Substitutions in a minibinder against a response regulator receiver

The starting design is an 89-residue minibinder, mostly helical with one short strand, that sits against the C-terminal part of a response regulator receiver from Saccharophagus degradans. Nothing here has been measured: the structures and all effects on binding are computed predictions.

Target sequence: MYTIPDVTQPSAGPIPILIAEDDDDDRLLMQHVFERVFSLSRMHFVEDGQEVLDYLMGQGAYAESSLLEPKLIILDLNMPIISGKDVLLALKANAKYCHIPVVIYSTSDAKADIRWCYTNGAAGYIVKPASIQAMETALMTLGVYWGDLVRLP

Starting design: GEEDEFEYIFFAYKYYKNMNIEQLERRKRNLERVLEFVKERLEEVEEDEDEDDDDDDEEEDIKYYAKLIKHIQKLIKYIEKLLKEKKKQ

Predicted complex (target, then binder):
């Protein structure tokens, strides 16, 4: 007779996902939606663009941490200190990190912002809708699509 | 510059070109599930709508869901094209 360990034993290894979002309410919503989609993922949330770079390069608060390289980066454009556009440029200019897909999740629906991001290597761009209900739908779509895509060997 | 038609909901097509048939079929099934989910959300908003109220926020959601559905359908059609090409060989 077997006793199955409850909810604490993943059957597959987690996928490291780095999420950069400075808005507390948006981060909470993203965590709640993505927990249903990214079963057993290792989601790490940062609040500004400098933290993204520090995480990847093992600098600042992360200098003595052993960190997994993310398989996906979800990036808000409007962040303090270093903007999402500056982060995207830095990531895609660095041979060590340029292969990591970066998906933009932003309030901006400006065609110039969308065009700029894709021209500079973004793998996707999702405009934040106005209502919480549509936000949940958009985040679910993003999570199901990209979570499945980044699991490919 | 040329005006490109970038949709504000976009999934990278480049990742599909290097997938084998099994990978493409799995991705298609996953997108079909997502498509059904978004269609159900759209139907719920349309069925619960009180057309006499000022529902500007619901109209924006309907437009957003419609664009999302259109984009997912384009992805599915692209994958179907790749599958057809790979199965010919």
């Amino acid at each position: 007779m077997y006793t199955i360990p409850d909810v604490t034993q993943p059957s597959a290894g987690p996928i490291p996902i780095l999420i950069a979002e400075d808005d507390d309410d948006d981060r909470l919503l993203m965590q709640h939606v993505f927990e249903r989609v990214f079963s057993l993922s290792r989601m790490h949330f940062v609040e500004d663009g400098q933290e993204v770079l520090d995480y990847l390069m093992g600098q600042g608060a992360y200098a003595e941490s052993s960190l997994l390289e993310p398989k996906l980066i979800i990036l808000d454009l409007n962040m303090p200190i270093i903007s999402g556009k500056d982060v995207l440029l830095a990531l895609k200019a660095n041979a060590k990190y340029c292969h990591i897909p970066v998906v933009i999740y932003s309030t901006s629906d400006a065609k110039a912002d969308i065009r700029w991001c894709y021209t500079n290597g973004a793998a996707g761009y999702i405009v934040k809708p106005a209502s919480i209900q549509a936000m949940e739908t958009a985040l679910m779509t993003l999570g199901v699509y990209w979570g499945d895509l980044v699991r490919l060997p | 510059g040329e005006e490109d038609e970038f949709e504000y909901i976009f999934f990278a097509y480049k990742y599909y070109k290097n997938m084998n048939i099994e990978q493409l079929e799995r991705r298609k099934r996953n997108l079909e599930r997502v498509l059904e989910f978004v269609k159900e959300r759209l139907e719920e908003v349309e069925e619960d709508e009180d057309e006499d109220d000022d529902d500007d926020d619901e109209e924006e959601d309907i437009k957003y869901y419609a664009k999302l559905i259109k984009h997912i359908q384009k992805l599915i059609k692209y994958i179907e094209k790749l599958l057809k090409e790979k199965k010919k060989q």

The binder's third and fourth helices lie along the target helix running from Gln133 to Leu149. Binder Phe11, Tyr16 and Leu31 gather around target Tyr145, while binder Ala12 makes a backbone hydrogen bond with target Ala123. This design is the first baseline, and each mutant is made from, and compared with, the best design so far.

The first mutant combines I9V, Y64F and L68I. Binder Ile9 grazes target Tyr125, Leu68 rests on target Thr141, and Tyr64 lies against target Pro129 and Ala138 while hydrogen bonding to the backbone of target Val127. The combination is predicted to diminish binding and is dropped. Phe64 still packs but has no hydroxyl for that bond, and Ile68 only skims the target helix. Either loss could contribute.

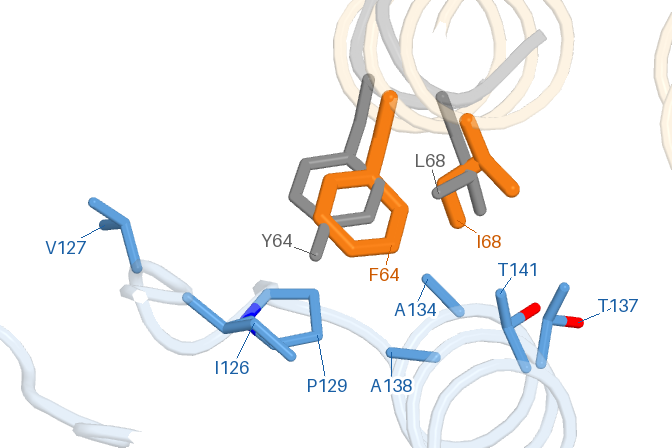
Y64F and L68I near target Val127, Pro129 and Thr141, with old side chains gray, new ones orange and target residues blue. Throughout, dashed lines are the polar contacts of just the one model drawn; a bond that most other predictions lack is treated as absent in the text.

D61E lengthens a binder aspartate that hydrogen bonds to target Ser131. Predicted binding diminishes, and the baseline stands. The mutant cannot be placed reliably, but since the charge is unchanged, side-chain reach may be what matters.

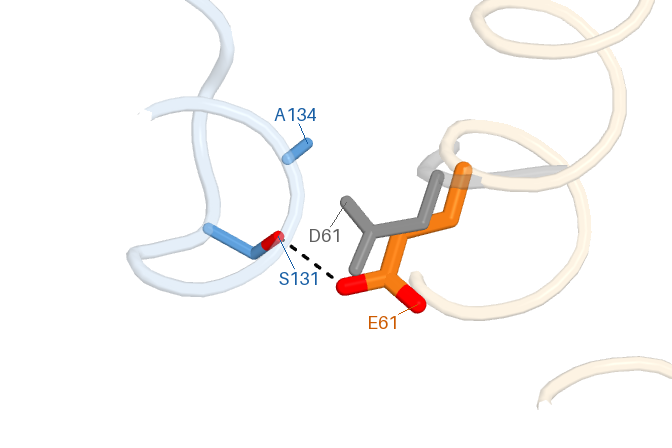
D61E beside target Ser131 and Ala134.

N30K replaces an asparagine that touches and hydrogen bonds to target Asp148. This substitution is predicted to boost binding and enters the baseline. The binder shifts, with Lys30 lying against target Tyr145 and bonding to the backbone of target Gly147. Binder Ala12 gains contact with target Tyr118, and binder Arg27 moves its salt bridge from target Asp148 to Asp6. Lysine's long, flexible chain probably permits a better overall seating.

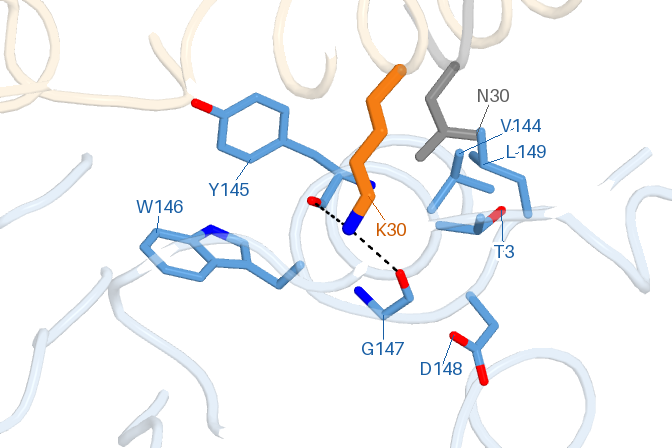
N30K among target Tyr145, Gly147 and Asp148.

Y16W, R41S and Y65Q come together. Binder Tyr16 packs against and hydrogen bonds to target Tyr145, and binder Arg41 and Tyr65 do the same with target Thr137. Binding is predicted to diminish sharply, so none is kept. No dependable arrangement emerges, leaving both added bulk and lost hydrogen bonds as possible causes.

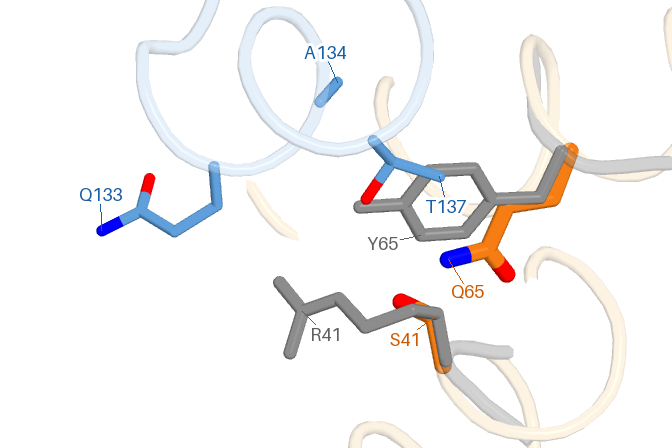
Y65Q and R41S, laid onto the baseline's pose, near target Gln133, Ala134 and Thr137.

R29M, Y64F and Y65T alter an arginine with no lasting contact and the tyrosines that bond to target Val127 and Thr137. The mutant is predicted to diminish binding greatly and is discarded. Phe64 again lacks the backbone bond, and Thr65 loses steady touch with the target, which suggests a looser grip by the fourth helix.

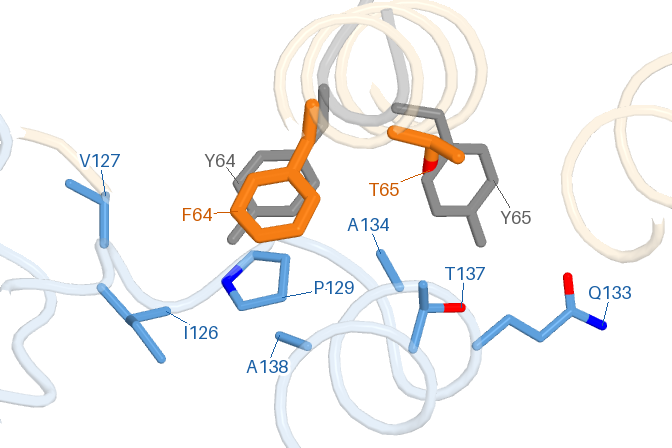
Y64F and Y65T with target Val127, Pro129, Ala134 and Thr137.

F11L, Y16L and R27T all change residues that touch target Tyr145. Binder Phe11 also meets target Trp146, and Arg27 pairs with target Asp6. Together they are predicted to boost binding, and all are carried forward. In a shifted pose both leucines retain contact with target Tyr145, which now hydrogen bonds to the backbone of binder Ala12, while Thr27 bonds to target Asp148. Smaller side chains may let the binder settle around the tyrosine, though no single substitution can take the credit.

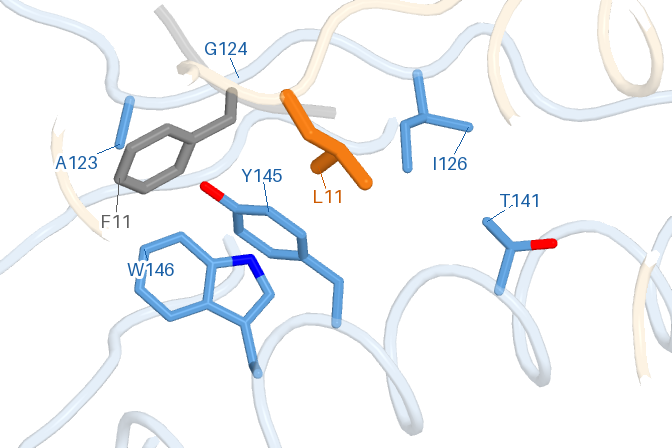
F11L near target Ile126, Tyr145 and Trp146.

E7P, F10L and Y13W fall in and around the binder's strand. Phe10 lies against target Tyr118 and Gly124 and pairs its backbone with target Tyr125. Glu7 brushes target Lys111 and Ile114, and Tyr13 brushes target Tyr145. Predicted binding diminishes steeply, and the baseline holds. None of the new residues keeps a steady contact. Proline's constrained backbone or the loss of the phenyl ring may unseat the strand.

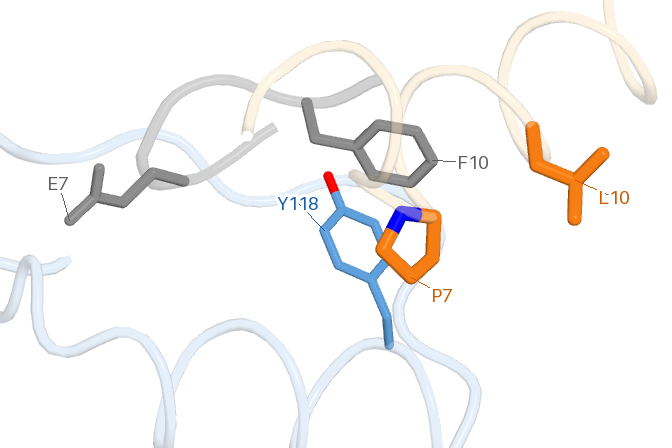
F10L and E7P near target Tyr118, with the old binder laid onto the new pose.

L16F, Q23L and Y64Q replace the leucine on target Tyr145, a glutamine grazing target Asp148 and Leu152, and the tyrosine spanning target Val127, Pro129 and Ala138. This set is predicted to diminish binding heavily and is left behind. Its placement is uncertain, so the missing ring at binder position 64 is only a plausible cause.

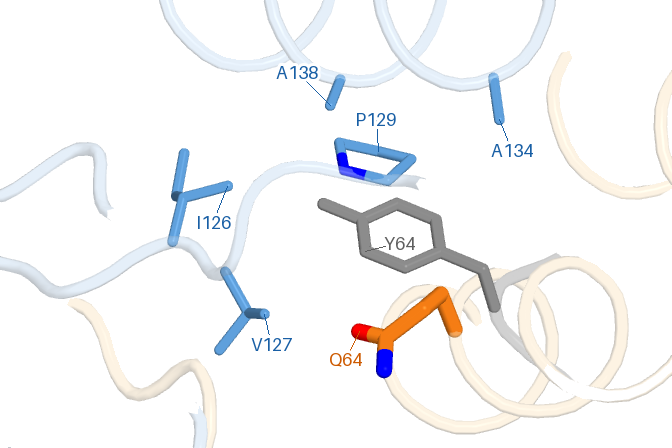
Y64Q beside target Val127, Pro129 and Ala138.

In the mutant carrying N18L, R33M and F37L, only Phe37 among the old residues has steady partners, target Thr137 and Met140. The substitutions are predicted to boost binding and form the new baseline. Leu37 keeps both partners, Met33 stays out of contact, and Leu18 reaches target Leu152. That added hydrophobic contact is an attractive explanation, although it is not tested alone.

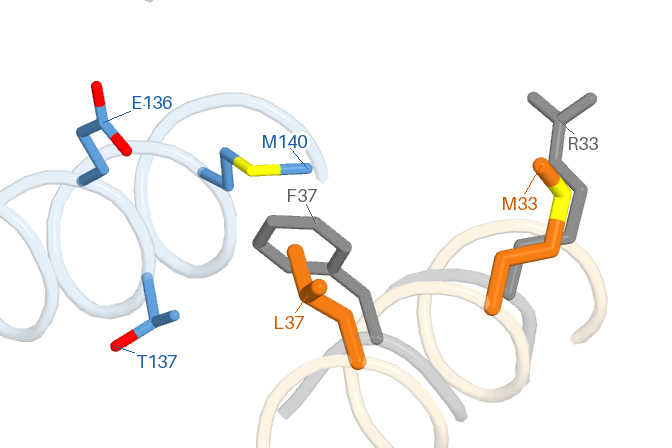
F37L and R33M near target Glu136, Thr137 and Met140.

E36D shortens a third-helix glutamate with no lasting target contact. Binding is predicted to stay about the same, and the baseline keeps Glu36. Asp36 also lacks a partner, which probably explains the indifference, even though binder Ala12 loses its packing against target Ala123.

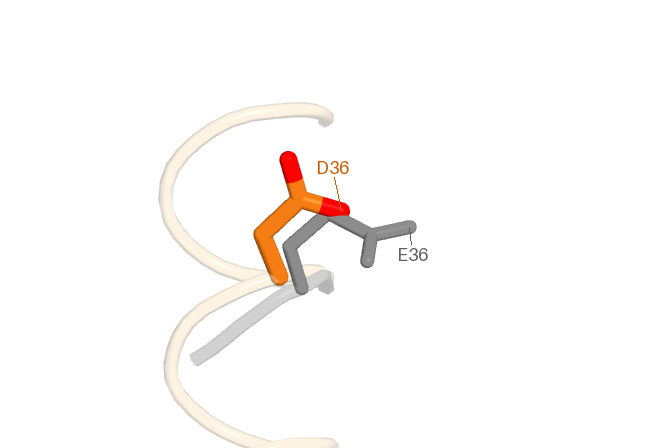
E36D, with no target residue close enough to draw.

F10K changes the strand residue that rests on target Tyr118 and pairs with the backbone of target Tyr125. On its own it is predicted to diminish binding greatly, so Phe10 stays. The complex has no reliable pose. Lysine could in principle make the same backbone bond, so the aromatic ring is likely needed to hold the strand in place.

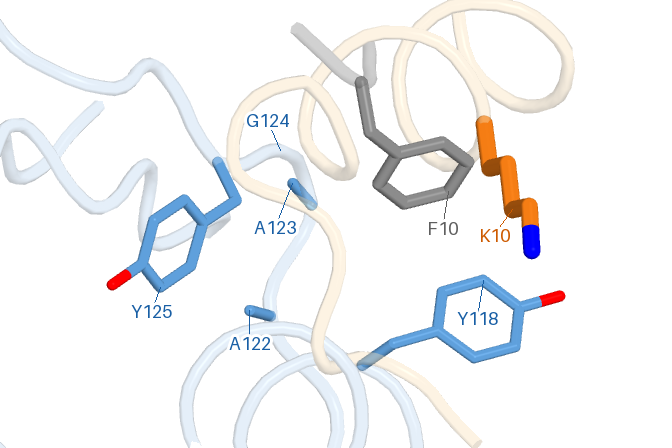
F10K, laid onto the baseline's pose, near target Tyr118, Gly124 and Tyr125.

L16T, D61N and L68A affect separate patches: Leu16 meets target Tyr145, Asp61 bonds to target Ser131, and Leu68 covers target Thr137 and Thr141. Modelled binding diminishes severely, and the mutant is set aside. Its new contacts cannot be read with confidence, but trimming the leucines and removing a charge could weaken several patches at once.

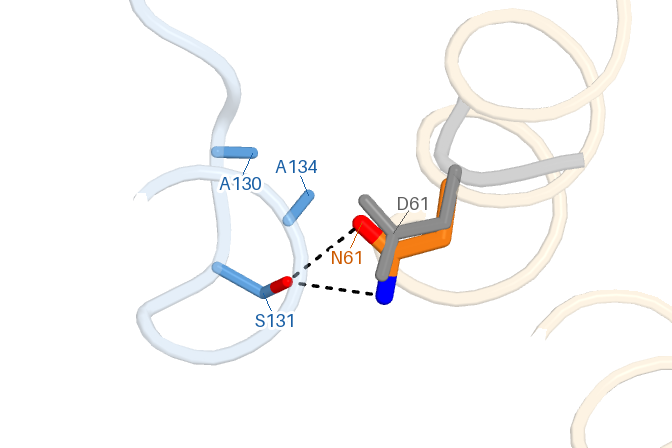
D61N beside target Ala130, Ser131 and Ala134.

Y8F, M19H and I72M replace residues lying on target Val127, Leu149 and Thr141, respectively, with Tyr8 also pairing backbones with that valine. The trio is predicted to diminish binding sharply and is not adopted. Yet Phe8 and Met72 preserve their contacts, and His19 adds target Leu152 and a bond to the backbone of target Asp148. The contacts do not explain this result.

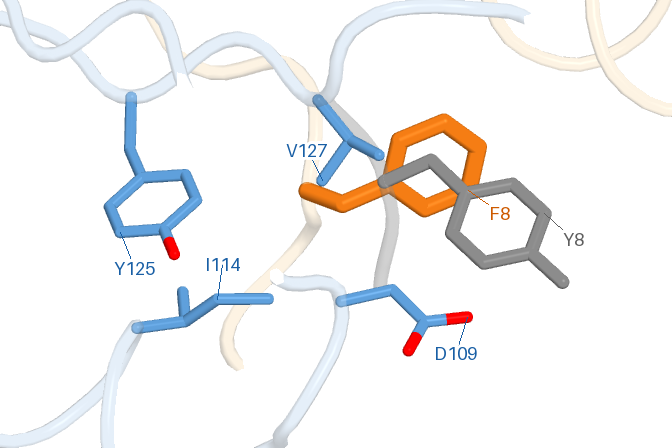
Y8F among target Asp109, Ile114, Tyr125 and Val127.

L11F, L31F and L75A change neighboring leucines. Leu11 touches target Val103 and Tyr145, Leu31 touches target Val144, and Leu75 touches target Tyr145. Predicted binding is greatly diminished, so the leucines remain. Both new rings reach target Tyr145, while Ala75 falls out of contact. Phe11 is accommodated in the starting design, so crowding between the rings or a cavity at position 75 seems likelier than a problem with Phe11 alone.

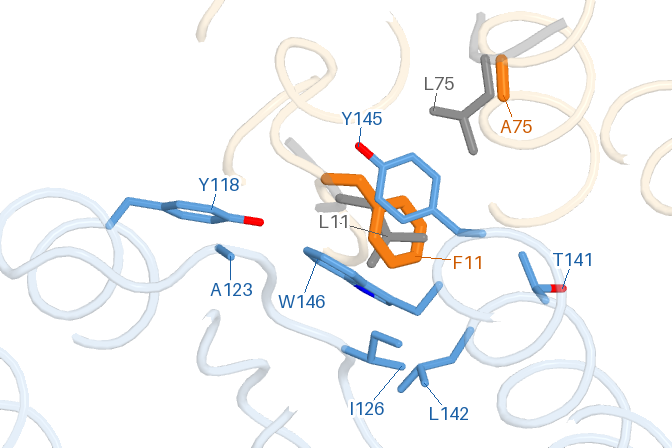
L11F and L75A near target Ile126, Thr141 and Tyr145.

Y15F, R26H and V34A act on a tyrosine nestled among target Pro101, Ala123, Tyr145, Trp146 and Leu149, an arginine salt-bridged to target Asp148, and a valine on target Met140. They are predicted to diminish binding strongly, leaving the baseline unchanged. Phe15 loses target Tyr145, His26 trades the salt bridge for a hydrogen bond, and Ala34 merely grazes target Val144. Binder Tyr8 also loses its backbone pairing, so several losses may add up.

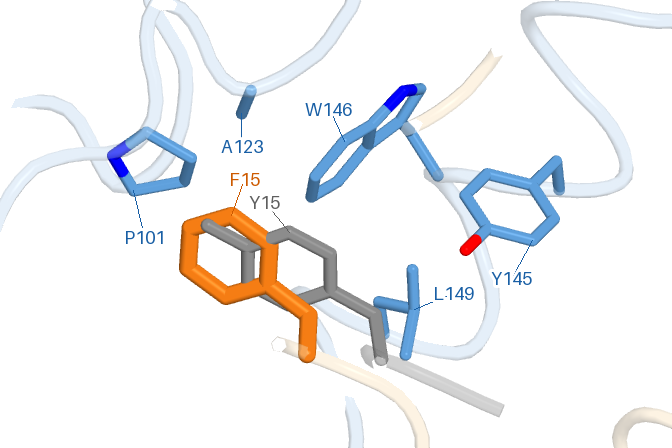
Y15F among target Pro101, Ala123, Tyr145, Trp146 and Leu149.

L16F, L37E and D57N replace the leucine on target Tyr145, the leucine on target Thr137 and Met140, and an aspartate skimming target Ala130. Binding is predicted to diminish by a wide margin, and the mutant is rejected. Phe16 and Asn57 keep the old contacts, but Glu37 hardly reaches target Met140. A carboxylate probably suits that nonpolar patch poorly, although bulk at position 16 may contribute.

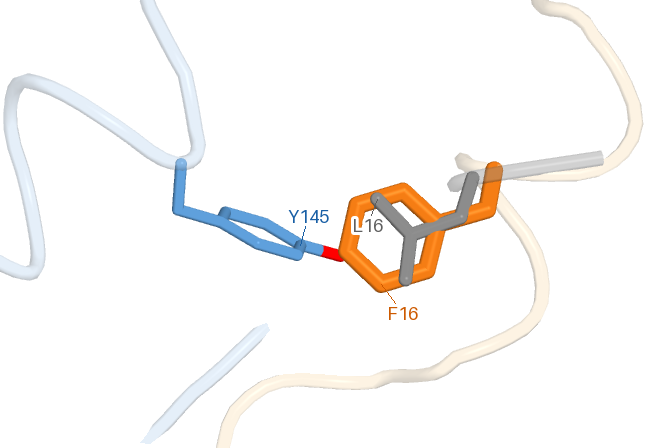
L16F against target Tyr145.

E44Q neutralizes a third-helix glutamate without a steady target partner. Predicted binding is essentially unchanged, and Glu44 is retained. Gln44 makes no lasting contact either, suggesting that this charge matters little.

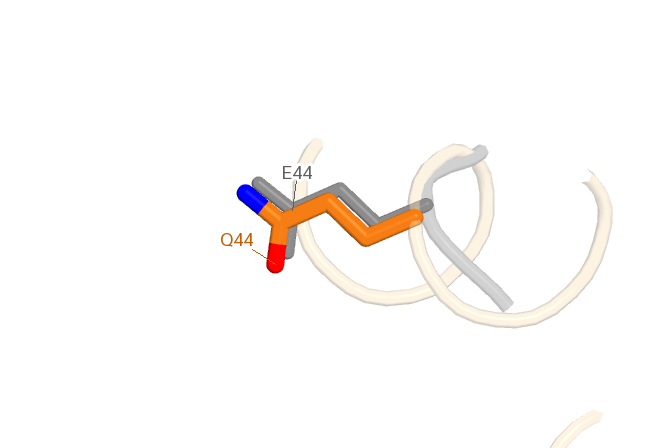
E44Q, with no target residue near enough to show.

The best design overall carries F11L, Y16L, N18L, R27T, N30K, R33M and F37L. Together these are predicted to boost binding greatly over the start, and the interface is modelled with confidence.

Final design: GEEDEFEYIFLAYKYLKLMNIEQLERTKRKLEMVLELVKERLEEVEEDEDEDDDDDDEEEDIKYYAKLIKHIQKLIKYIEKLLKEKKKQ

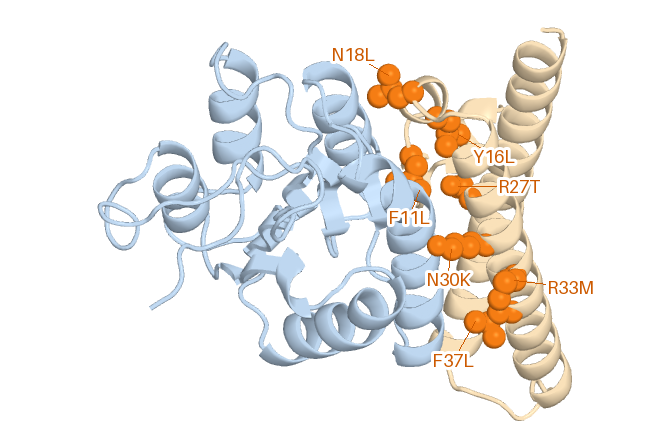
The whole final complex, with the target pale blue, the binder pale orange and side chains that differ from the start as orange spheres.

The predictions favor a binder that pairs its backbone at positions 8, 10 and 12 with target Val127, Tyr125 and Ala123, supported by an aromatic ring at position 10 against target Tyr118. Around target Val144 and Tyr145 they favor leucines at binder positions 11, 16, 31 and 75, along with Tyr15 and the long chain of Lys30. Nonpolar binder residues 18 and 19 cover target Leu152 and Leu149, while 34, 37, 68 and 72 cover the helix face formed by target Thr137, Met140 and Thr141.

The favored polar contacts join binder Arg26 to target Asp148, Arg41 to target Glu136, Asp61 to target Ser131, and Tyr64 and Tyr65 to the target backbone. Only the preferences for binder Phe10, Lys30 and Asp61 rest on single substitutions, so the others are less certain. The predictions argue against lysine at position 10 and glutamate at 61 and, more tentatively, against stripping hydroxyls from interface tyrosines, cutting packed side chains down to alanine, placing a charge against target Met140, or crowding target Tyr145 with extra rings.